# Mutating a minibinder against a Kribbella Asp23/Gls24 family protein

The target was an Asp23/Gls24 family envelope stress response protein from Kribbella.

Target sequence: MLPPRPPGPLDSSPPDRTVDLPAGALADLAVAIWRLDTKLPDGAPGRRQAHAVRDALTDAGVETQAYDGVDFDPGLAIRVIAFQPTAGLQQERILETVRPAVSVRGAILTLAEVIVGVPVEKESA

Starting binder sequence: SKKEEKAFKKVLKEFRKRVKKKAKSYSEERKEPLLPNSERYEKFMIEAFKNGEIDAKQAKAYADRFLN

Here is the predicted structure of the unmutated complex.
């Protein structure tokens, strides 16, 4: 039997008060806000609010990192979804961040998920 | 051809060996993504070879670039 808990005012807590939250839920929230902040065009309705929410996450130590245009290094905090032959490349380069990396106070919580372009190899003689 | 398939399999075998060797030089945070990303890269090379898009020599070039 679980009795209902009446609603009560939340105390203004000291700056160091914490609550437990599933890490996956936090990561999903950070990713959702990142998508809003990056996918809405400048000036679109809601874009400023999305940016403000992302700023609040940053203030709490929750950061997202994208890798679009970064040269690929196999030790980056990324998981490659696909490698795609891409004209004009001299080395592997991250073409698109599908999901950003999420970190909390400097510790990686989840890896980015990316698509990497690879140079087109010349045909063998 | 069976000769080309044998050469490609040798490229993959050396690639896996070189990935394990490279992992020894990585910090713990860098090791975590290395193996899954190398497995995805290997899958890319296998699919490209099966589709006739690359031969074993081209696969070697891809493998060398991933590791260097």
């Amino acid at each position: 039997m679980l009795p209902p808990r009446p609603p009560g005012p939340l105390d203004s807590s000291p700056p160091d008060r914490t609550v437990d939250l599933p890490a996956g839920a936090l990561a999903d929230l950070a990713v959702a806000i990142w998508r809003l902040d990056t996918k809405l065009p400048d000036g679109a309705p809601g874009r400023r609010q999305a940016h403000a929410v992302r700023d609040a996450l940053t203030d709490a130590g929750v950061e997202t990192q994208a890798y679009d245009g970064v040269d690929f290094d196999p030790g980056l905090a990324i998981r490659v979804i696909a490698f795609q032959p891409t004209a004009g490349l001299q080395q592997e380069r991250i073409l698109e961040t599908v999901r950003p990396a999420v970190s909390v106070r400097g510790a990686i919580l989840t890896l980015a998920e990316v698509i990497v372009g690879v140079p087109v190899e010349k045909e063998s003689a | 051809s069976k000769k080309e398939e044998k050469a490609f399999k040798k490229v993959l075998k050396e690639f896996r060996k070189r990935v394990k060797k490279k992992a020894k030089s990585y910090s713990e945070e860098r090791k975590e993504p290395l193996l899954p990303n190398s497995e995805r890269y290997e899958k890319f090379m296998i699919e490209a070879f099966k589709n006739g898009e690359i031969d074993a020599k081209q696969a070697k070039a891809y493998a060398d670039r991933f590791l260097n």

All structures and outcomes here were predicted by computation, and none was measured.

## Trial 1: Tyr41 to Arg

With the binder mutation Tyr41 to Arg in place, predicted binding fell sharply. In helix 2, the tyrosine had rested against target Phe83 and hydrogen-bonded to target Glu92. The variant could not be placed reliably, so a need for the aromatic ring was only an inference. The starting design remained the reference, the best design so far.

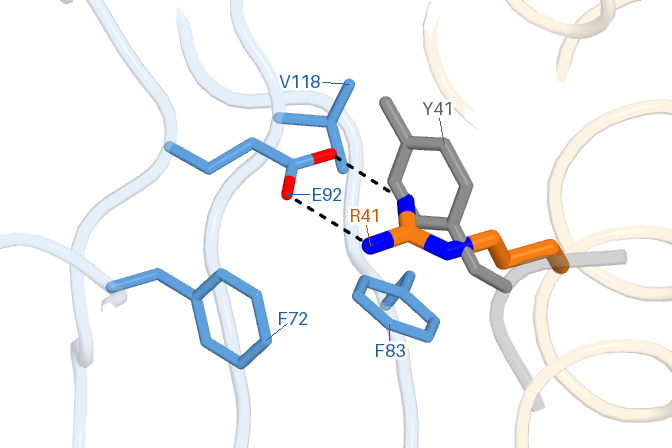
Tyr41 to Arg, with the old side chain in gray, the new one in orange, and target Phe72, Phe83, Glu92 and Val118 in blue. In every panel, a dashed line is a polar contact in that particular model; a bond that most other predictions lack is treated as absent in the text.

## Trial 2: Pro33 to Val and Lys57 to Leu

The modelled interface after Pro33 to Val and Lys57 to Leu was plausibly much less stable. In helix 2, valine only grazed the target loop around Leu76, as proline had. In helix 3, leucine settled against target Ser124, which lysine had merely brushed. Binder Arg30 lost its salt bridge to target Asp73, a possible cost that could not be assigned to either mutation. Neither was kept.

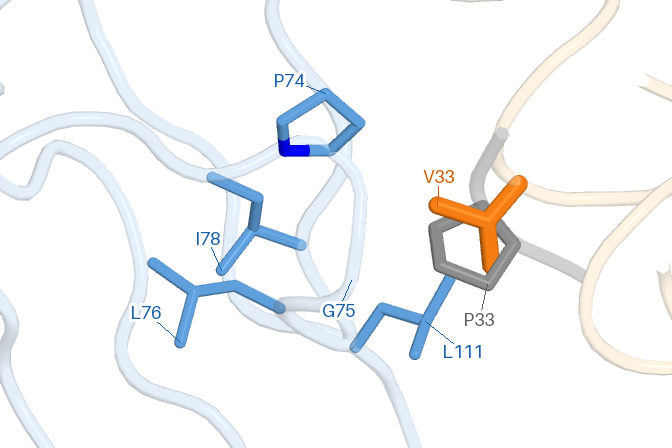
Pro33 to Val beside target Pro74, Gly75, Leu76, Ile78 and Leu111.

## Trial 3: Phe44 to Trp

As far as predicted binding went, Phe44 to Trp was highly detrimental, and it was dropped. Both rings at this helix 2 position lay against target Phe83, Pro85 and Val118, so the contacts did not explain the loss. The larger indole may have fitted this hydrophobic patch poorly.

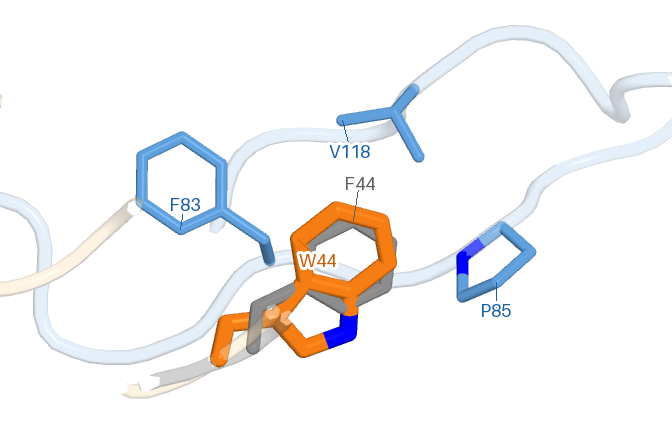
Phe44 to Trp with target Phe83, Pro85 and Val118.

## Trial 4: Arg30 to Tyr and Pro33 to Ala

When Arg30 to Tyr and Pro33 to Ala were introduced in helix 2, the predicted verdict for binding was impairment. Tyrosine stayed against target Gly75 but, being uncharged, could not replace arginine's salt bridge to target Asp73. Alanine, like proline, made only glancing contacts. The missing charge pair was a likely cause, though this trial did not separate the mutations. The reference stood.

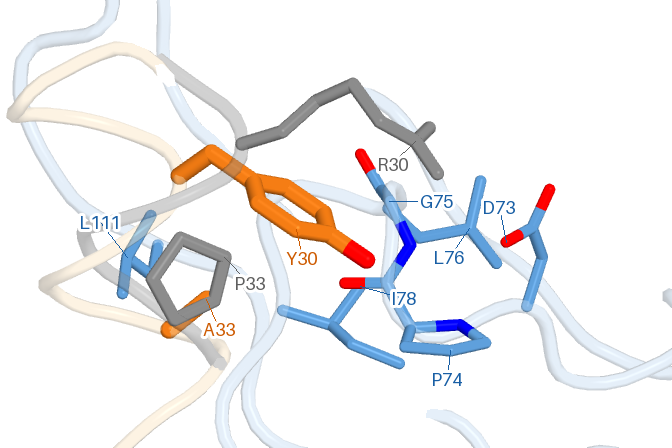
Arg30 to Tyr and Pro33 to Ala near target Asp73, Gly75, Leu76 and Ile78.

## Trial 5: Pro36 to Arg

Pro36 to Arg gave a binder predicted to bind more strongly than the reference. Proline had made no lasting target contact from helix 2, whereas arginine hydrogen-bonded to the backbone of target Ile78, despite the nearby positive charge of target Arg79.

Its neighbours also rearranged. Binder Leu34 and Asn37 gained hydrogen bonds to the backbone of target Pro74, and Asn37 left target Ile78 and Val80 to lie against Phe72. Loops often expose backbone carbonyls, which a long donor such as arginine can reach, and this may explain the gain. The variant became the reference.

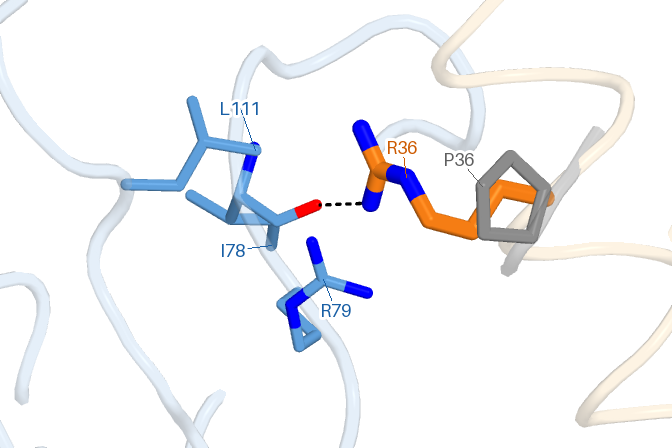
Pro36 to Arg with target Ile78, Arg79 and Leu111.

## Trial 6: Arg36 to Val and Tyr41 to Phe

With Arg36 to Val and Tyr41 to Phe in place, computed binding dropped steeply. Valine lost arginine's hydrogen bond to target Ile78 and found no steady partner, while the ring at binder position 41 moved from target Phe83 to Pro85. The whole binder shifted, and its Arg30 let go of target Asp73 and Gly75. Either mutation could have been responsible, and both were discarded.

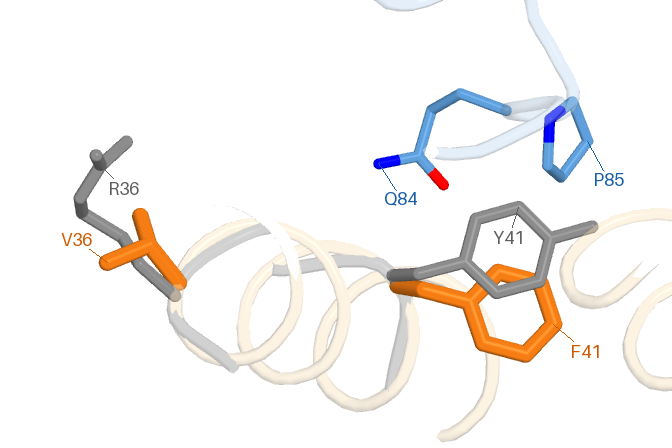
Arg36 to Val and Tyr41 to Phe with target Gln84 and Pro85, the old binder superimposed on the new pose.

## Trial 7: Gln58 to Phe and Arg65 to Gln

After Gln58 to Phe and Arg65 to Gln, both in helix 3, the predicted interface was plausibly far less stable. Gln58 had hydrogen-bonded to the backbone of target Glu121 and Lys122, which a phenyl ring cannot do. Arg65 had lain against target Glu92 and Pro119 and formed a salt bridge with Glu121. No dependable bound structure emerged, leaving the cause unresolved and the reference unchanged.

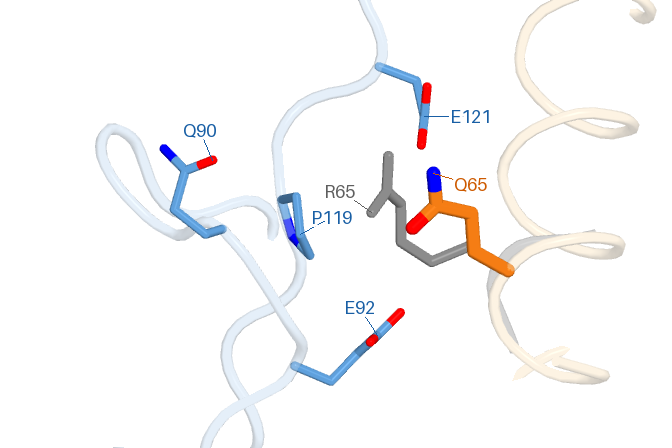
Arg65 to Gln near target Gln90, Glu92, Pro119 and Glu121, the variant superimposed on the earlier pose.

## Trial 8: Phe44 to Met and Arg65 to Trp

For predicted binding, pairing Phe44 to Met with Arg65 to Trp was severely detrimental. A flexible chain replaced the ring facing target Phe83, Pro85 and Val118, and a bulky neutral ring replaced the charge facing target Glu121. The binder's placement became too uncertain to read new contacts, and neither mutation could be singled out. Both were dropped.

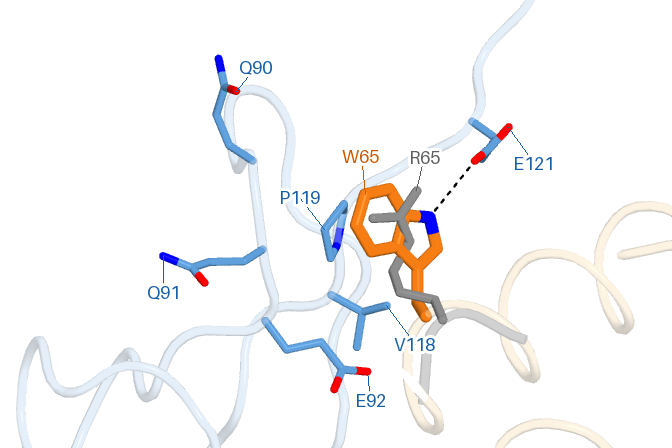
Arg65 to Trp with target Gln90, Glu92, Pro119 and Glu121.

## Trial 9: Arg30 to Tyr

When Arg30 to Tyr was introduced alone, the computed verdict was impaired binding. The salt bridge to target Asp73 disappeared, and packing against target Gly75 faded to a light touch. This supported the suspicion from trial 4 that the charge pair mattered. Arg30 stayed.

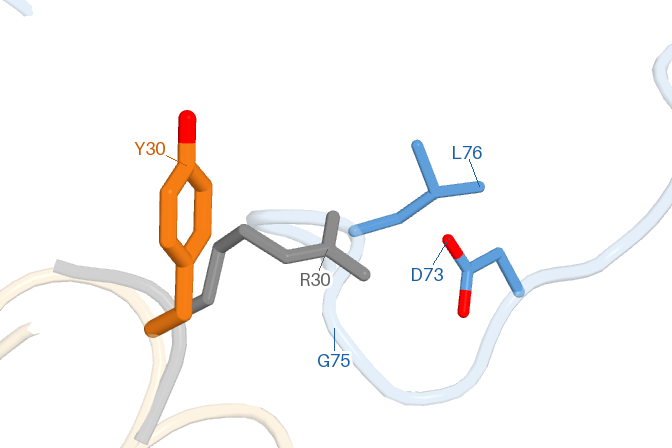
Arg30 to Tyr beside target Asp73, Gly75 and Leu76.

## Trial 10: Arg30 to Asp

Arg30 to Asp gave a binder expected to bind far more weakly than the reference. Like tyrosine, aspartate lost the salt bridge and scarcely reached target Gly75. It also brought a negative charge toward target Asp73, and repulsion may explain the larger penalty. A hydrogen bond regained between binder Asn37 and the backbone of target Val80 did not compensate, and the mutation was rejected.

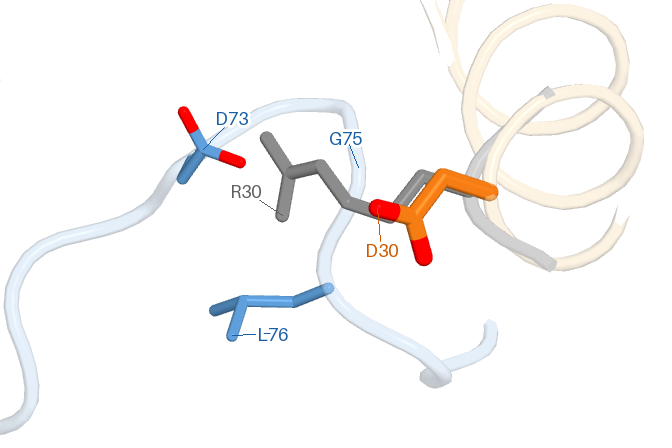
Arg30 to Asp beside target Asp73, Gly75 and Leu76.

## Trial 11: Pro33 to Asn and Lys57 to Arg

With Pro33 to Asn and Lys57 to Arg in place, predicted binding rose. In the reference, Pro33 had come to rest on target Gly75, Leu76 and Ala77. Asparagine kept that packing and added a hydrogen bond to the Gly75 backbone. Arg57, like the lysine, only skimmed target Ser124.

Elsewhere, binder Arg36 reached target Leu111, and binder Asn37 and Tyr62 bonded to the backbones of target Leu76 and Pro119, respectively, although binder Arg40 lost its bond to target Val80. The contacts pointed toward Asn33, but its effect was not isolated. Both mutations joined Arg36 in the new reference.

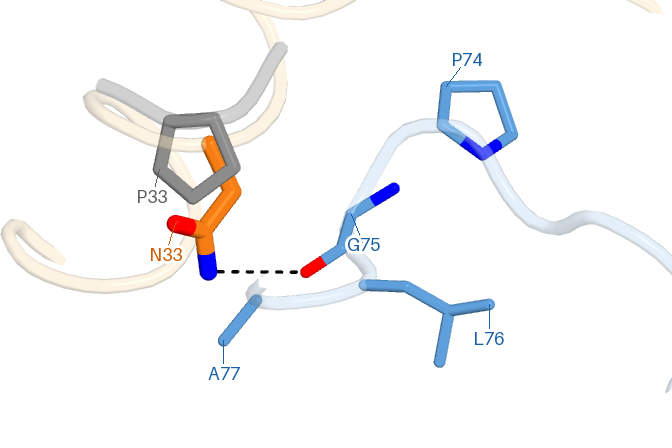
Pro33 to Asn with target Pro74, Gly75, Leu76 and Ala77.

## Trial 12: Arg36 to Tyr and Gln58 to Lys

The computed interface after Arg36 to Tyr and Gln58 to Lys was plausibly much less stable. Tyrosine leaned on target Arg79, giving up the bond to Ile78 and the packing on Leu111. Lysine formed a salt bridge with target Glu123 but lost glutamine's hydrogen bond to the Glu121 backbone. The new contacts apparently could not replace the old ones, and neither mutation was kept.

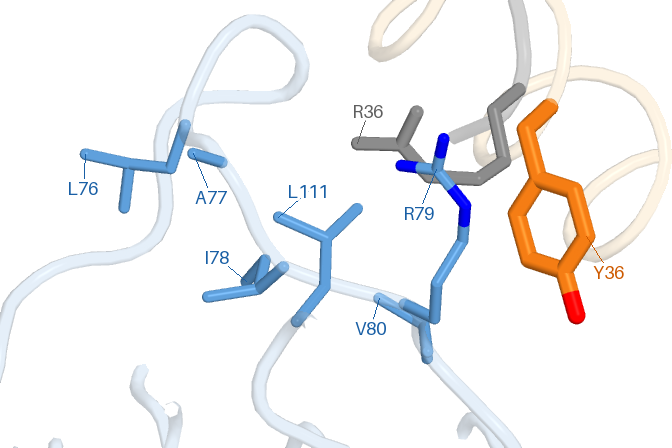
Arg36 to Tyr near target Ile78, Arg79 and Leu111.

## Trial 13: Leu34 to Phe and Arg40 to Leu

As far as modelled binding went, Leu34 to Phe with Arg40 to Leu, both in helix 2, was detrimental. Where Leu34 had only brushed target Pro74, phenylalanine packed against it and gained a hydrogen bond between their backbones. Leu40 preserved contact with target Val80 and Phe83 but lacked arginine's bond to the Ile81 backbone, and binder Arg36 slipped off target Leu111. These losses may have outweighed the gains. The reference stood.

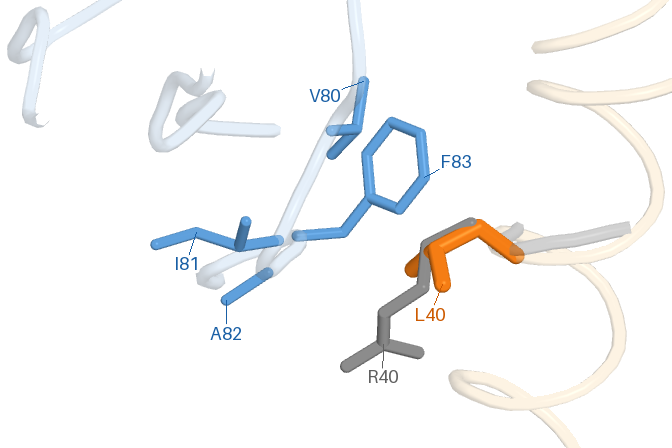
Arg40 to Leu with target Val80, Ile81, Ala82 and Phe83.

## Trial 14: Arg36 to Glu

Once Arg36 to Glu was introduced, the predicted verdict for binding was severe impairment. Glutamate held neither target Ile78 nor Leu111, and binder Asn37 lost its bond to target Leu76. An acid might have seemed a natural partner for target Arg79, yet no salt bridge formed. Proline, valine, tyrosine and glutamate had all missed the Ile78 backbone, suggesting that this bond mattered more than matching charges. Arg36 stayed.

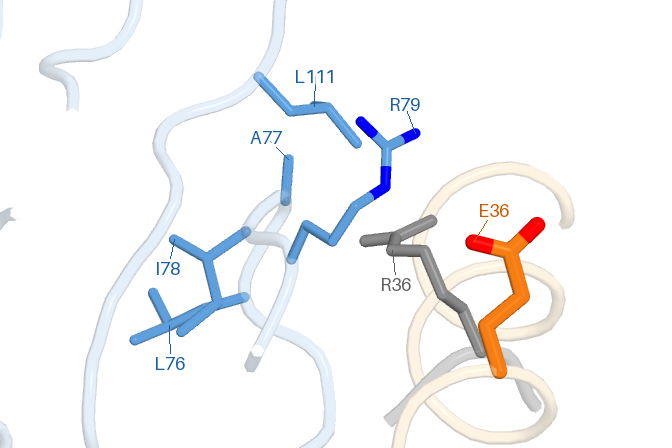
Arg36 to Glu near target Leu76, Ile78, Arg79 and Leu111.

## Trial 15: Tyr62 to His

Tyr62 to His, in helix 3, gave a binder predicted to bind about as strongly as the reference. The smaller ring still touched target Glu121 but lost Val118 and the hydrogen bonds to the Pro119 and Glu121 backbones. New bonds from binder Arg40 to target Val80 and from binder Tyr41 to target Glu92 may have compensated. The reference kept Tyr62.

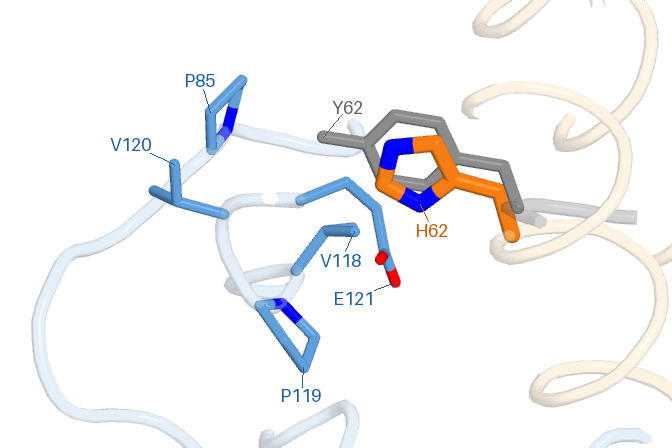
Tyr62 to His with target Val118, Pro119 and Glu121.

## Trial 16: Phe66 to Tyr

With Phe66 to Tyr in place, predicted binding stayed roughly level. Either ring in helix 3 covered target Phe72 and Pro74, so the added hydroxyl seemed tolerated. Binder Arg65 gained a hydrogen bond to the backbone of target Pro119 without evident benefit. The mutation was not carried forward.

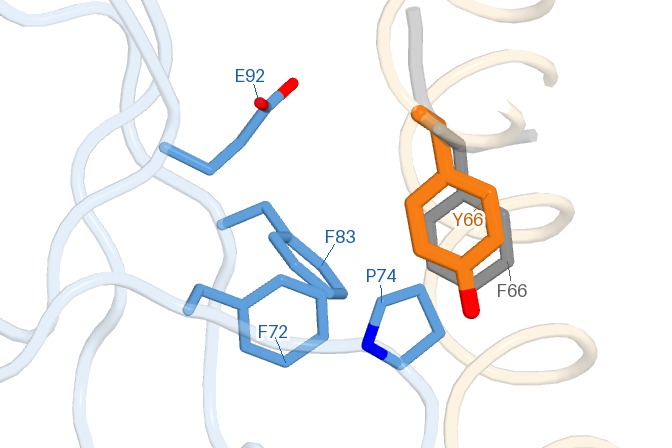
Phe66 to Tyr with target Phe72, Pro74, Phe83 and Glu92.

## Trial 17: Arg65 to Leu

The modelled interface after Arg65 to Leu was plausibly about as stable as before. Leucine gave up the salt bridge to target Glu121 and a bond to the Gln90 backbone but still packed against Glu92 and Pro119. Binder Tyr41 also engaged target Glu92. Packing may therefore have sufficed here, making lost charge alone a doubtful explanation for trials 7 and 8. The reference kept Arg65.

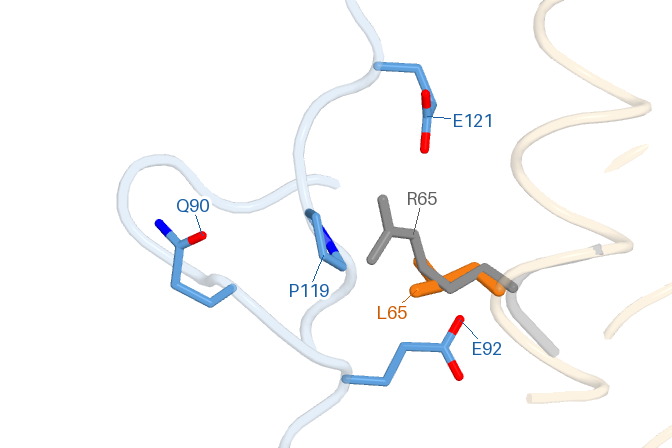
Arg65 to Leu with target Gln90, Glu92, Pro119 and Glu121.

## Trial 18: Asn33 to Arg and Phe66 to Leu

For computed binding, Asn33 to Arg with Phe66 to Leu was strongly detrimental. Arginine stayed against target Leu76 and Ala77 but lost asparagine's bond to Gly75, while leucine held target Phe72 but not Pro74. Binder Arg36 also released target Ile78 and Leu111. With losses at several sites, neither mutation could be blamed alone, and both were discarded.

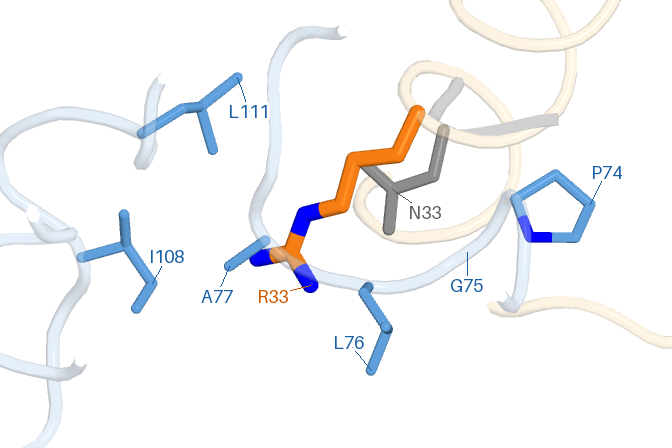
Asn33 to Arg near target Pro74, Gly75, Leu76 and Ala77.

## The resulting design

The best design came from trial 11 and carried Pro33 to Asn, Pro36 to Arg and Lys57 to Arg. It was predicted to bind far better than the starting design, with a confidently modelled interface.

Final binder sequence: SKKEEKAFKKVLKEFRKRVKKKAKSYSEERKENLLRNSERYEKFMIEAFKNGEIDARQAKAYADRFLN

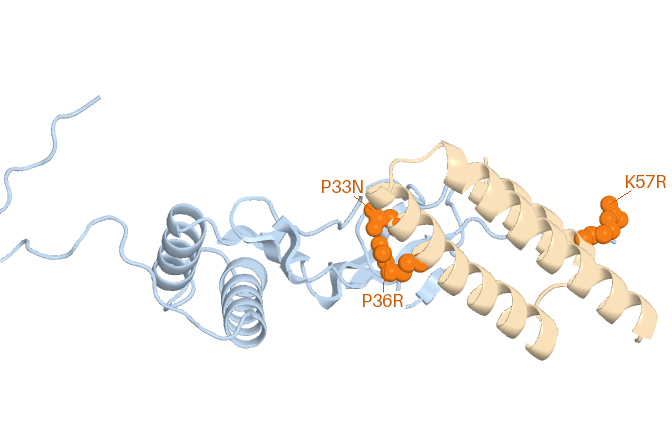
The final complex, with the target in pale blue, the binder in pale orange and the side chains that differ from the start as orange spheres.

## What this target wants from a binder

The predictions favored hydrogen bonds from helix 2 to the target backbone between Pro74 and Ile81, supplied by binder Asn33, Arg36, Asn37 and Arg40. Single mutations gave the clearest support to Arg36, and to a positive Arg30 opposite target Asp73.

They also favored keeping the binder's aromatic rings on hydrophobic patches: Tyr41 and Phe44 around target Phe83, and Phe or Tyr at position 66 on target Phe72 and Pro74. In helix 3, Gln58 held the target backbone at Glu121, though it was never tested alone. Binder positions 62 and 65 were more forgiving, accepting His and Leu, respectively.

The models argued against acids at binder positions 30 and 36, Tyr at 30, Arg at 41 and the bulkier Trp at 44. Paired mutations that traded away side-chain bonds to the target backbone fared poorly too, even when they gained packing or a salt bridge.